We start from a 120-residue nanobody that sits against several helices and a loop of an RNA polymerase sigma factor from Planctomycetaceae. Every structure and binding outcome here is computed by a prediction model rather than measured.

The target sequence is: MNEEDAAQVRSCLEGNTAEMRAFVARFQSSIFGLCYRMLGHRQDAEDVAQEVFVRAFRSLHQWDPTRTLKPWLLTIAANRCRTFLSQRSRRPVPAEFASELAVSQSSEALQDLGEELQNAIGQLREDHRTCFILFHQENLSCQEIGEIMDRPEGTIKTWLHRSRQELASTLRQRGIVPEVRHESR

The starting binder is: QVQLQESGGGLVQPGGSLRLSCAASGFTFSRYLMSWVRQAPGEGREWVSSISTDGRNTFYAKSVKGRFTIARDNVKNTLYLLMDSLKSDDTAVYYCAKPSHISHKTKMSWGQGTQVTVSS

Computed backbone of the complex, before any changes:
């Protein structure tokens, strides 16, 4: 089931640097992607992602080999991002985030929609944003998200529902998604 | 209430052996990966070994691999560390450690520890 993961983790715990680099290469895209979607700033996401791997190696001996590695890493990443966002509320908004909001129009329709979606996700309440990203963008189950966030599965379902409502409302106010007068079955 | 009680430490000659035990109560022992950590005088805590919930996966720090053996008995709720070929560098307080959550938390619960002294 997780024998390959356990073998890799064993090598990393023994200080095998080649296996540590392989571990980073394996998960870097997922971890950076989560950090970027939560933080909205490339340099911050790179910095936090690097910190995530440092913390992961320090805590790797706590990983339960009966569970998969990816949710365990996403727990560390989500918590670091939430801590970073809490510290950011006491500081000016990063210049790159503001610059990304003003980005040019190459591939205008796709870039504009992607930027509007990322901005709308960024306006979600932190808990709702975390649930939304983990469920819709990382394809984790509500049970897995509950484990990551240390919340009951029912709470996750409620926060997902609210996050979708908030996101839809935000996109509607910007004229991106029509009002729901919906005739589908 | 979570309780972890280590025992089996003592004074031993270099090259000797000891068997540490940790009695666990106040939680479902078989649901948690368990660890041994140690703290030498003037140093921070160092991870030594971990064992999966079912005992099938064992992990060792490089400094102890091949000399130490971790085991668990889920019927008796007991964690063990068999230490062979002990060296002076193994002198430390040894702690039994439980993660605060079964999967993803980084916090650990600790016992009071048992002293292992390897001296000539």
């Amino acid at each position: 089931m997780n024998e390959e993961d356990a073998a890799q983790v064993r090598s990393c715990l023994e200080g095998n640097t080649a296996e540590m680099r392989a571990f980073v290469a394996r998960f870097q895209s997922s971890i950076f992607g989560l950090c970027y979607r939560m933080l909205g700033h490339r340099q911050d996401a790179e910095d936090v992602a690097q910190e995530v791997f440092v913390r992961a190696f320090r805590s790797l001996h706590q990983w339960d080999p009966t569970r998969t590695l990816k949710p365990w890493l996403l727990t560390i990443a989500a918590n670091r991002c939430r801590t970073f966002l809490s510290q950011r509320s006491r500081r000016p908004v990063p210049a790159e985030f503001a610059s990304e909001l003003a980005v040019s129009q190459s591939s205008e329709a796709l870039q504009d929609l992607g930027e509007e979606l990322q901005n709308a996700i960024g306006q979600l309440r932190e808990d709702h944003r975390t649930c939304f990203i983990l469920f819709h963008q990382e394809n984790l189950s509500c049970q897995e998200i509950g484990e990551i966030m240390d919340r009951p599965e029912g709470t996750i379902k409620t926060w997902l529902h609210r996050s979708r409502q908030e996101l839809a409302s935000t996109l509607r106010q910007r004229g991106i998604v029509p009002e729901v007068r919906h005739e589908s079955r | 209430q979570v309780q972890l009680q280590e025992s089996g430490g003592g004074l031993v000659q270099p090259g000797g052996s000891l068997r540490l035990s940790c009695a666990a109560s106040g939680f479902t022992f078989s649901r948690y990966l368990m660890s041994w950590v140690r703290q030498a005088p003037g140093e921070g805590r160092e991870w030594v070994s971990s064992i999966s919930t079912d005992g099938r996966n064992t992990f060792y720090a490089k400094s102890v691999k091949g000399r130490f053996t971790i085991a668990r008995d889920n019927v008796k709720n007991t964690l063990y560390l068999l230490m062979d070929s002990l060296k002076s560098d193994d002198t430390a307080v040894y702690y039994c450690a439980k993660p605060s959550h079964i999967s993803h938390k980084t916090k650990m619960s600790w016992g009071q520890g048992t002293q292992v002294t390897v001296s000539s």

Numbering runs sequentially along each chain, with no antibody scheme. The target's loop, Trp63 to Arg67, lies at the center of the site, met by the binder's Leu33 from CDR1, Ser52, Asn57 and Phe59 from CDR2, and Ser103 from CDR3. On one flank, framework Trp47 rests on the target's Leu13 and His61, and framework Lys65 pairs with target Glu14. On the other, binder His104 reaches target Thr75 and Glu147. Each step mutates the best design so far, which we call the baseline.

We begin with Ser103Lys, at a CDR3 serine that lies against target Arg67. Following this mutation, predicted binding is sharply reduced, and the binder cannot be placed with confidence. A long, positive side chain may be unwelcome beside that arginine.

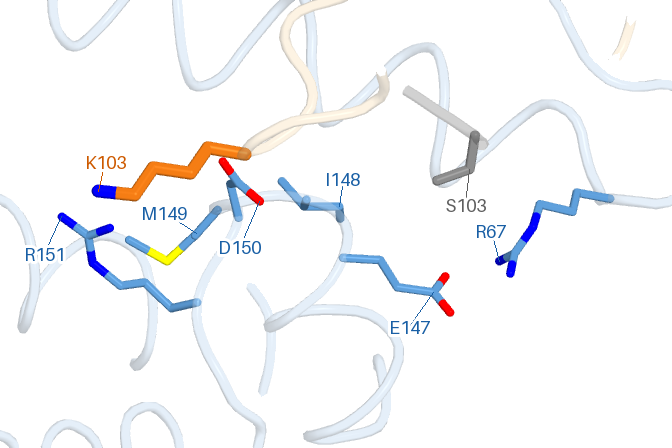
Ser103Lys is laid onto the earlier pose near target Arg67 and Glu147, with the old side chain gray, the new one orange and target residues blue. Dashes in these pictures mark polar contacts in a single prediction; a bond that most other predictions lack is treated as absent in the text.

Next is Asn57Tyr, in CDR2, where the asparagine touches target Pro65. Carrying it, the binder forms a predicted interaction stronger than the baseline's, so we keep it. The tyrosine retains Pro65, adds packing against target Glu3 and Ala6, and hydrogen-bonds to Glu3, while binder Ser52 eases off Pro65. The ring probably helps by spanning the gap between the loop and the target's first helix.

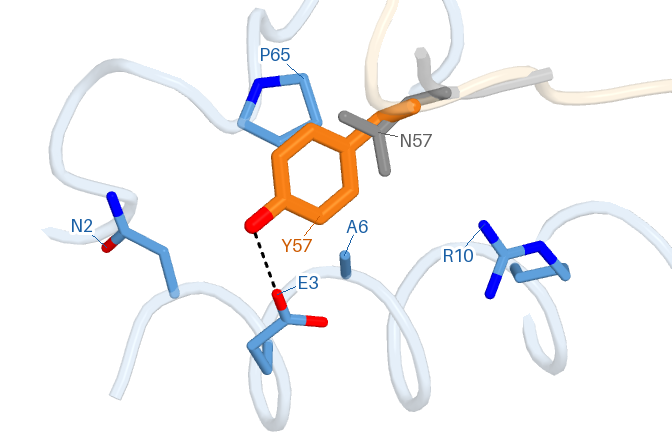
Asn57Tyr is shown with target Glu3, Ala6 and Pro65.

Now take Arg31Glu + Tyr57Ser. Binder Arg31, in CDR1, has no lasting target contact, while Tyr57 makes the bridge we just saw. We examine predicted binding, and the result is a loss relative to the baseline. Glu31 finds no partner either, and Ser57 reaches only target Pro65. Losing the helix contacts is the likely cost, though the two mutations are not separated.

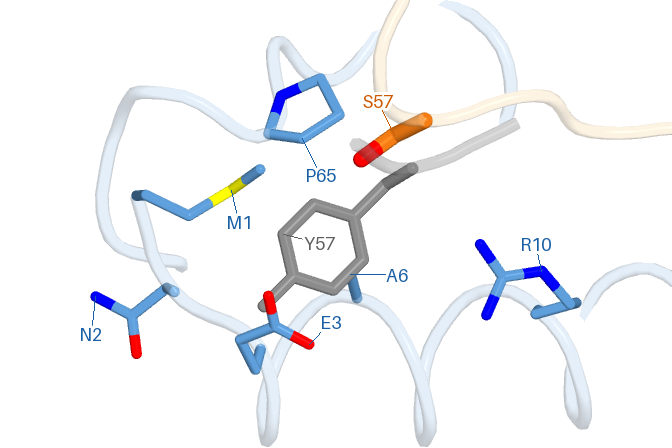
Tyr57Ser is shown with target Glu3, Ala6 and Pro65.

In Ser35Gly + Phe59Ser, we change a CDR1 serine that grazes target His61 and a CDR2 ring that covers target Ala6, Arg10, Leu13 and Pro65. When the pair is modeled, the complex is greatly destabilized, and no reliable arrangement emerges. Removing so much nonpolar surface is a plausible cause, but glycine could also loosen the nanobody's fold.

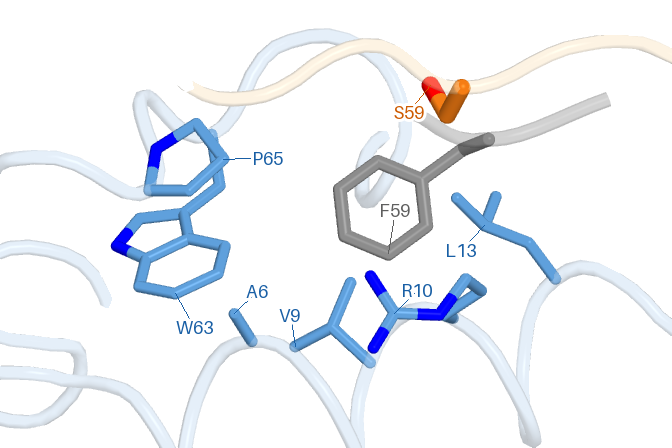
Phe59Ser is shown among target Ala6, Arg10, Leu13 and Pro65.

Leu33Asn replaces the CDR1 leucine lying against target Gln62 and Asp64. The binder with this mutation is a weaker predicted hit than the baseline. Asn33 hydrogen-bonds to the backbone of target Gln62 but gives up the packing. The two side chains are similar in size, which suggests that nonpolar contact is worth more here than a hydrogen bond.

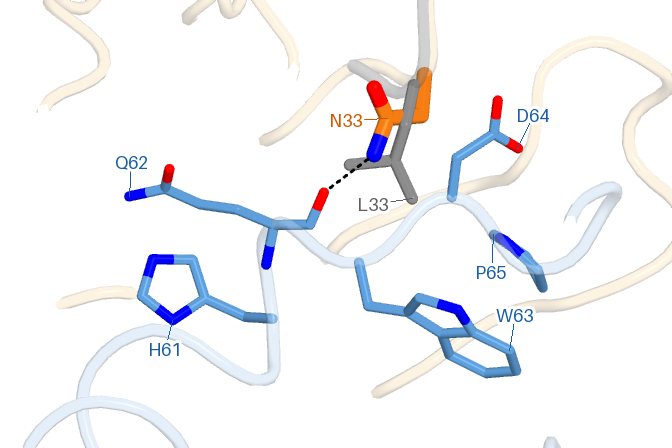
Leu33Asn is shown beside target Gln62 and Asp64.

Asp54His alters a CDR2 residue that only brushes target Thr66. Grafting it onto the baseline loosens the predicted grip. The histidine makes no steady contact, and binder Leu33 loses its packing on target Asp64, so the swap may disturb how the neighboring loops sit.

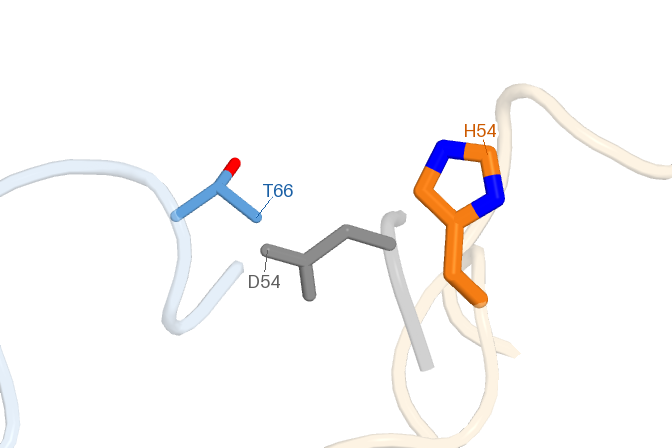
Asp54His is shown near target Thr66.

We move to CDR3 for Lys105Pro + Thr106Lys. The old lysine has no consistent partner, and the threonine just skims target Ser59 and Gln62. Following these mutations, predicted binding is enhanced, and both join Tyr57 in the baseline. Pro105 settles against target Trp72 and Ile76, and the backbone of Lys106 hydrogen-bonds to target Gln62. Proline plausibly suits that hydrophobic patch and stiffens the loop, although the credit belongs to the pair.

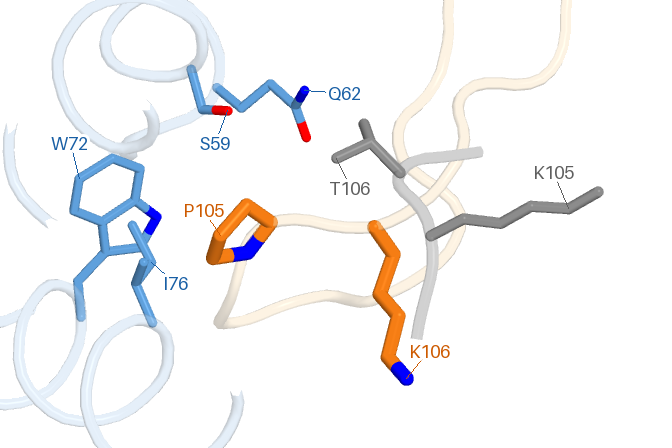
Lys105Pro + Thr106Lys is shown with target Ser59, Gln62, Trp72 and Ile76, the old binder laid onto the new pose.

Pro99Val + Pro105Tyr exchanges two CDR3 prolines, the first barely reaching target Gln62 and the second lying on that patch. Carrying both mutations, the binder forms a weaker predicted interaction than the baseline. Val99 packs against Gln62, but Tyr105 finds no stable contact, and the hydrogen bonds that the baseline's Thr53 makes to target Asp64 disappear. Either proline may be helping to hold CDR3 in shape.

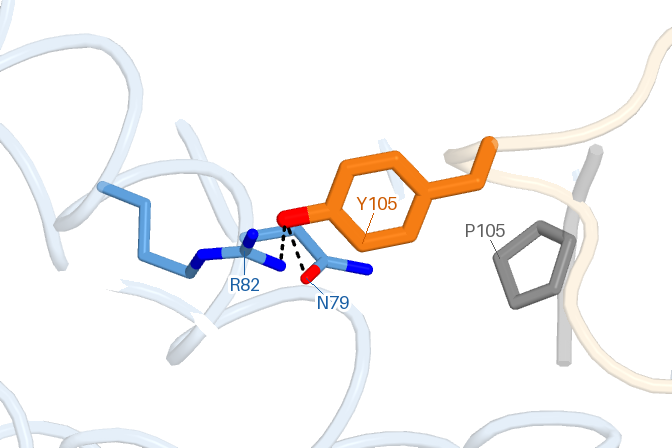
Pro105Tyr is shown near target Asn79 and Arg82, the old binder laid onto the new pose.

Back in CDR2, we have Arg56Ser + Tyr57Ile. The arginine grazes target Met1, and the tyrosine engages target Glu3, Ala6 and Pro65. For this variant, computed binding shows a loss against the baseline. Ser56 has no steady partner, and Ile57 keeps Ala6 and Pro65 but lets go of Glu3. Binder Thr53 again loses its bonds to target Asp64. Removing both a hydrogen-bond donor and a nearby positive charge probably leaves Glu3 poorly matched.

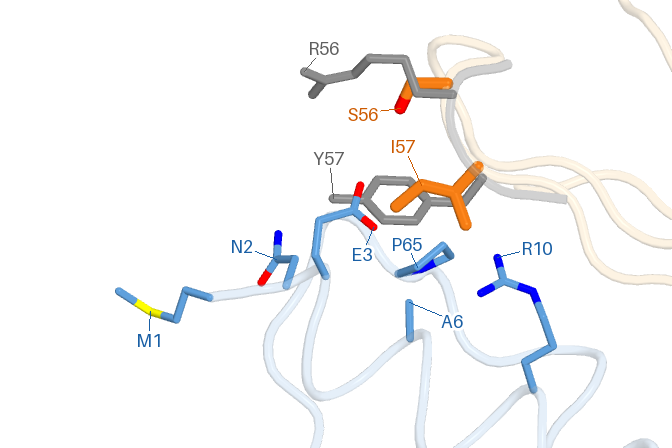
Arg56Ser + Tyr57Ile is shown with target Met1, Glu3, Ala6 and Pro65.

Ile102Leu + Ser103Ile changes two CDR3 residues at target Arg67, which the isoleucine brushes and the serine rests against. When this pair is modeled, the stability of the complex is essentially unaffected, and the baseline stays. Leu102 remains marginal. Ile103 keeps Arg67, adds target Glu147 and makes a backbone hydrogen bond to target Trp72, while binder His104 picks up target Asn79. The contacts don't explain why there is no gain, but they hint that lysine's earlier trouble at 103 was more than bulk.

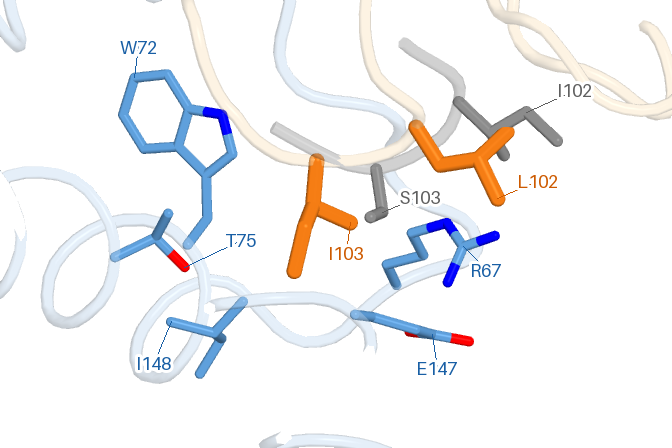
Ile102Leu + Ser103Ile is shown with target Arg67, Trp72 and Glu147.

Leu33Tyr returns us to the leucine on target Gln62 and Asp64. This binder is a far weaker predicted hit than the baseline. The tyrosine touches the whole target stretch from His61 to Pro65 and hydrogen-bonds to the His61 backbone, yet binder Thr53 loses its bonds to Asp64. The ring may be crowding the loop, so touching more residues need not mean fitting better.

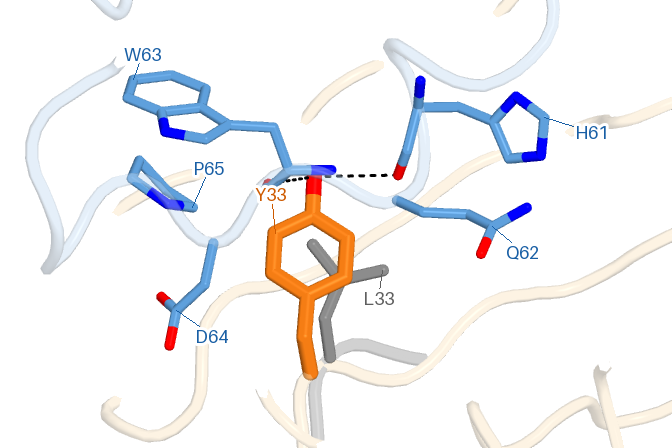
Leu33Tyr is shown along target His61 to Pro65.

Consider Phe59Asp + His101Lys. The phenylalanine lies on target Arg10, Leu13 and Pro65, and the CDR3 histidine lightly touches target Glu147 and Asp150. Grafting the pair onto the baseline greatly loosens its predicted grip, leaving no trustworthy placement. Each new charge has an opposite charge nearby, but that apparently cannot compensate, perhaps because aspartate replaces a ring on a largely nonpolar surface.

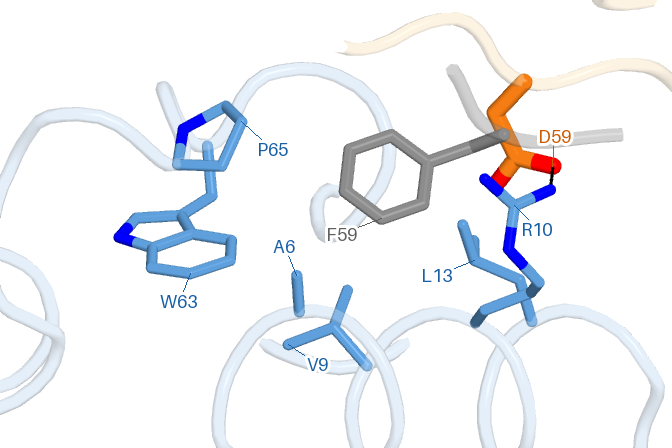
Phe59Asp is shown among target Arg10, Leu13 and Pro65.

Leu33Tyr + Tyr57Ala changes both the leucine on target Gln62 and Asp64 and the tyrosine on target Glu3, Ala6 and Pro65. Following these mutations, predicted binding is severely reduced, and the model settles on no dependable complex. Tyr33 is already very costly alone, and trimming position 57 probably removes further support.

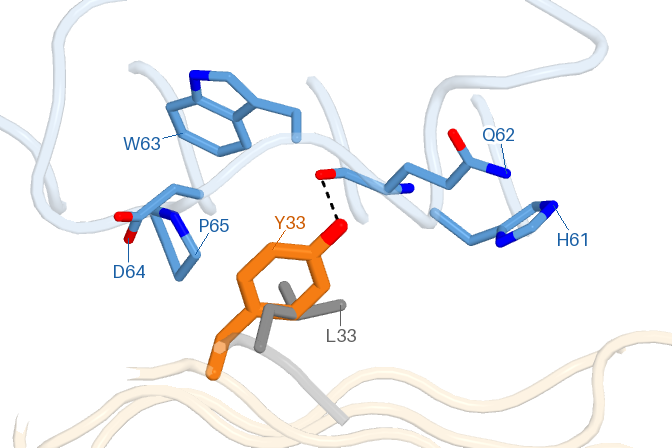
Leu33Tyr is shown with target Gln62, Trp63 and Asp64.

Leu33Val shortens that same leucine at target Gln62 and Asp64. Carrying it, the binder forms a predicted interaction that roughly matches the baseline's, and leucine stays. Valine keeps both contacts. Binder Thr53 loses its bonds to Asp64, while binder Ser50 and Ser52 gain packing on target His61 and Pro65, respectively. Those lost bonds alone are therefore unlikely to explain the tyrosine result, and position 33 seems to prefer a modest aliphatic side chain.

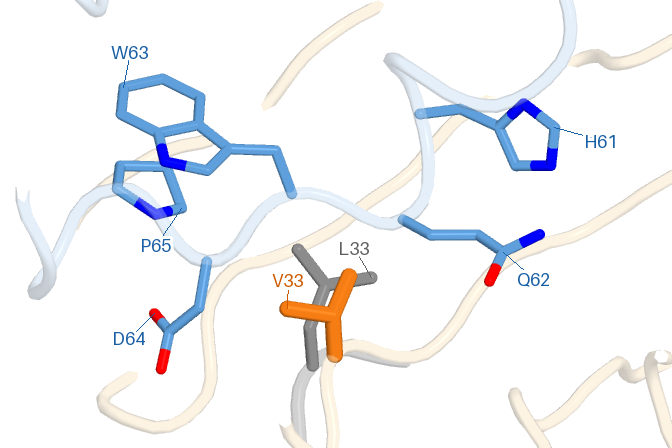
Leu33Val is shown beside target Gln62 and Asp64.

Ser35Leu + Pro99Leu enlarges two binder residues that scarcely reach target His61 and Gln62, respectively. Looking at predicted binding, we find a loss relative to the baseline. Leu35 stays marginal and Leu99 packs against Gln62, but binder His104 leaves target Thr75, and binder Pro105 leaves target Trp72 and Ile76. Added bulk near the base of CDR3 may pull its tip off that helix.

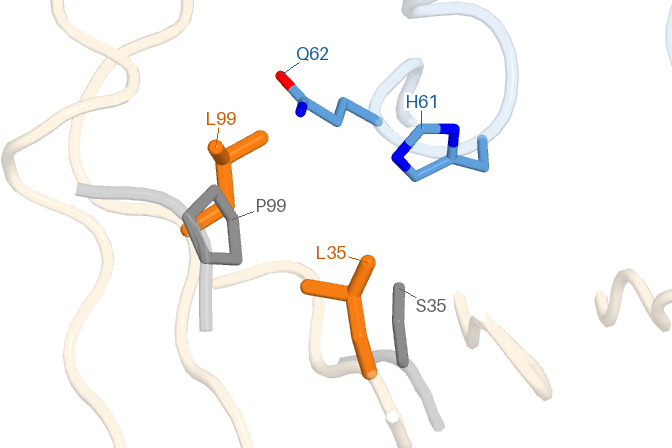
Ser35Leu + Pro99Leu is shown with target His61 and Gln62.

In Ser52Phe + Pro105Ser, we replace a CDR2 serine that skims target Asp64, Pro65 and Thr66, and the proline on target Trp72 and Ile76. When these are modeled, the complex is strongly destabilized, and its geometry is too uncertain to read. Phenylalanine may not fit so near the loop, serine may forfeit the hydrophobic patch, or both.

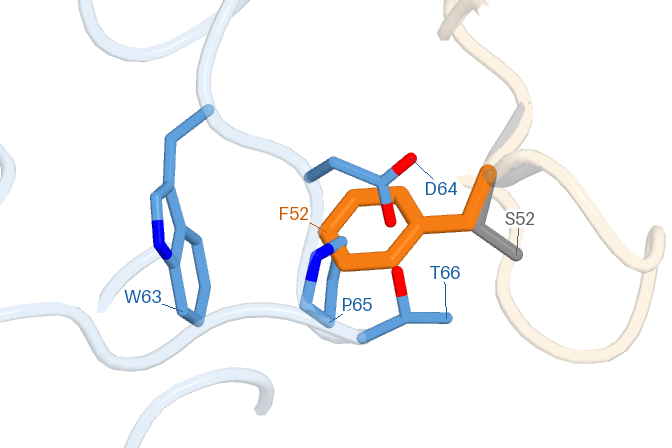
Ser52Phe is laid onto the earlier pose beside target Trp63 to Thr66.

Now take Thr53Ser + Lys106Gly. The CDR2 threonine packs against target Asp64 and hydrogen-bonds to it and to Thr66, while the CDR3 lysine bonds through its backbone to target Gln62. Grafting the pair onto the baseline improves its predicted grip, and we keep both. The smaller residues preserve those hydrogen bonds. Binder Asp54 now rests on target Thr66, binder Ser103 hydrogen-bonds to target Glu147, and binder Pro105 adds target Ser59. Shedding bulk may let both loops settle closer, though we cannot divide the credit.

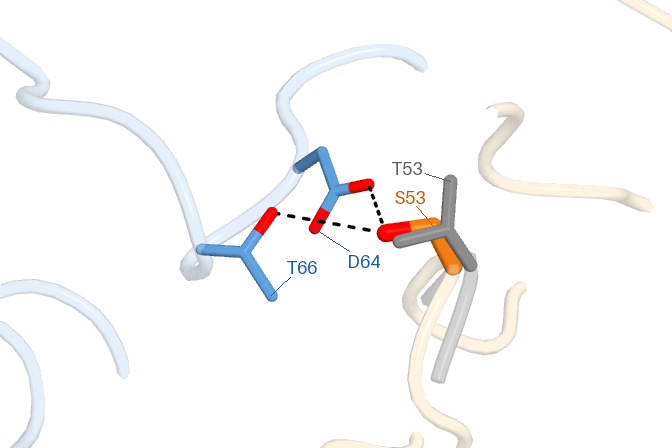
Thr53Ser is shown with target Asp64 and Thr66.

That gives us the best design of the series, which carries Thr53Ser + Asn57Tyr + Lys105Pro + Thr106Gly and is predicted to bind far better than the start, with a confidently modeled interface.

Its sequence is: QVQLQESGGGLVQPGGSLRLSCAASGFTFSRYLMSWVRQAPGEGREWVSSISSDGRYTFYAKSVKGRFTIARDNVKNTLYLLMDSLKSDDTAVYYCAKPSHISHPGKMSWGQGTQVTVSS

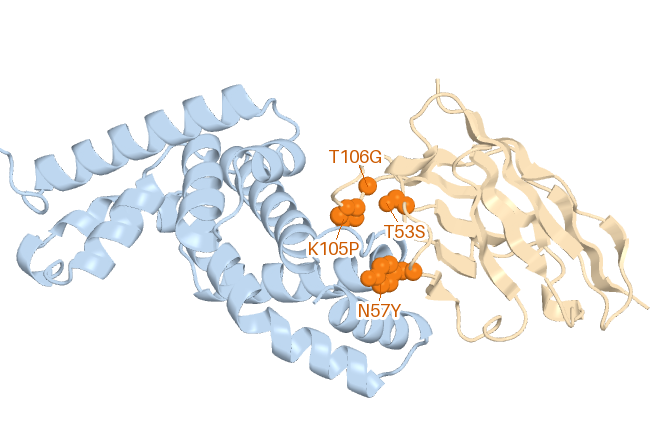
The whole final complex is shown with the target pale blue, the binder pale orange and the side chains that differ from the start as orange spheres.

So what does this target want from a binder? The predictions favor aromatic rings at binder positions 57 and 59, linking the target's first helix to its Pro65. Tyr57, the one gain we see in isolation, also hydrogen-bonds to target Glu3, which forms a salt bridge with binder Arg56 in the best design. Against the target's Gln62 to Thr66, they favor leucine or valine at binder position 33, a small hydroxyl side chain at 53, and aspartate over histidine at 54. In CDR3, on the evidence of paired mutations, they favor proline at 105 against target Trp72 and Ile76, and glycine at 106, where the backbone makes the contact. Framework Trp47 and Lys65 hold the flank in both the starting and best designs, though neither is varied.

The predictions argue against asparagine or tyrosine at binder position 33 and lysine at 103. Less directly, they argue against small or charged replacements for the ring at 59, and against added bulk at 35, 52 and 99. Across the site, they favor side chains that let all three binder loops sit on the target together, over those that add a local contact at their neighbors' expense.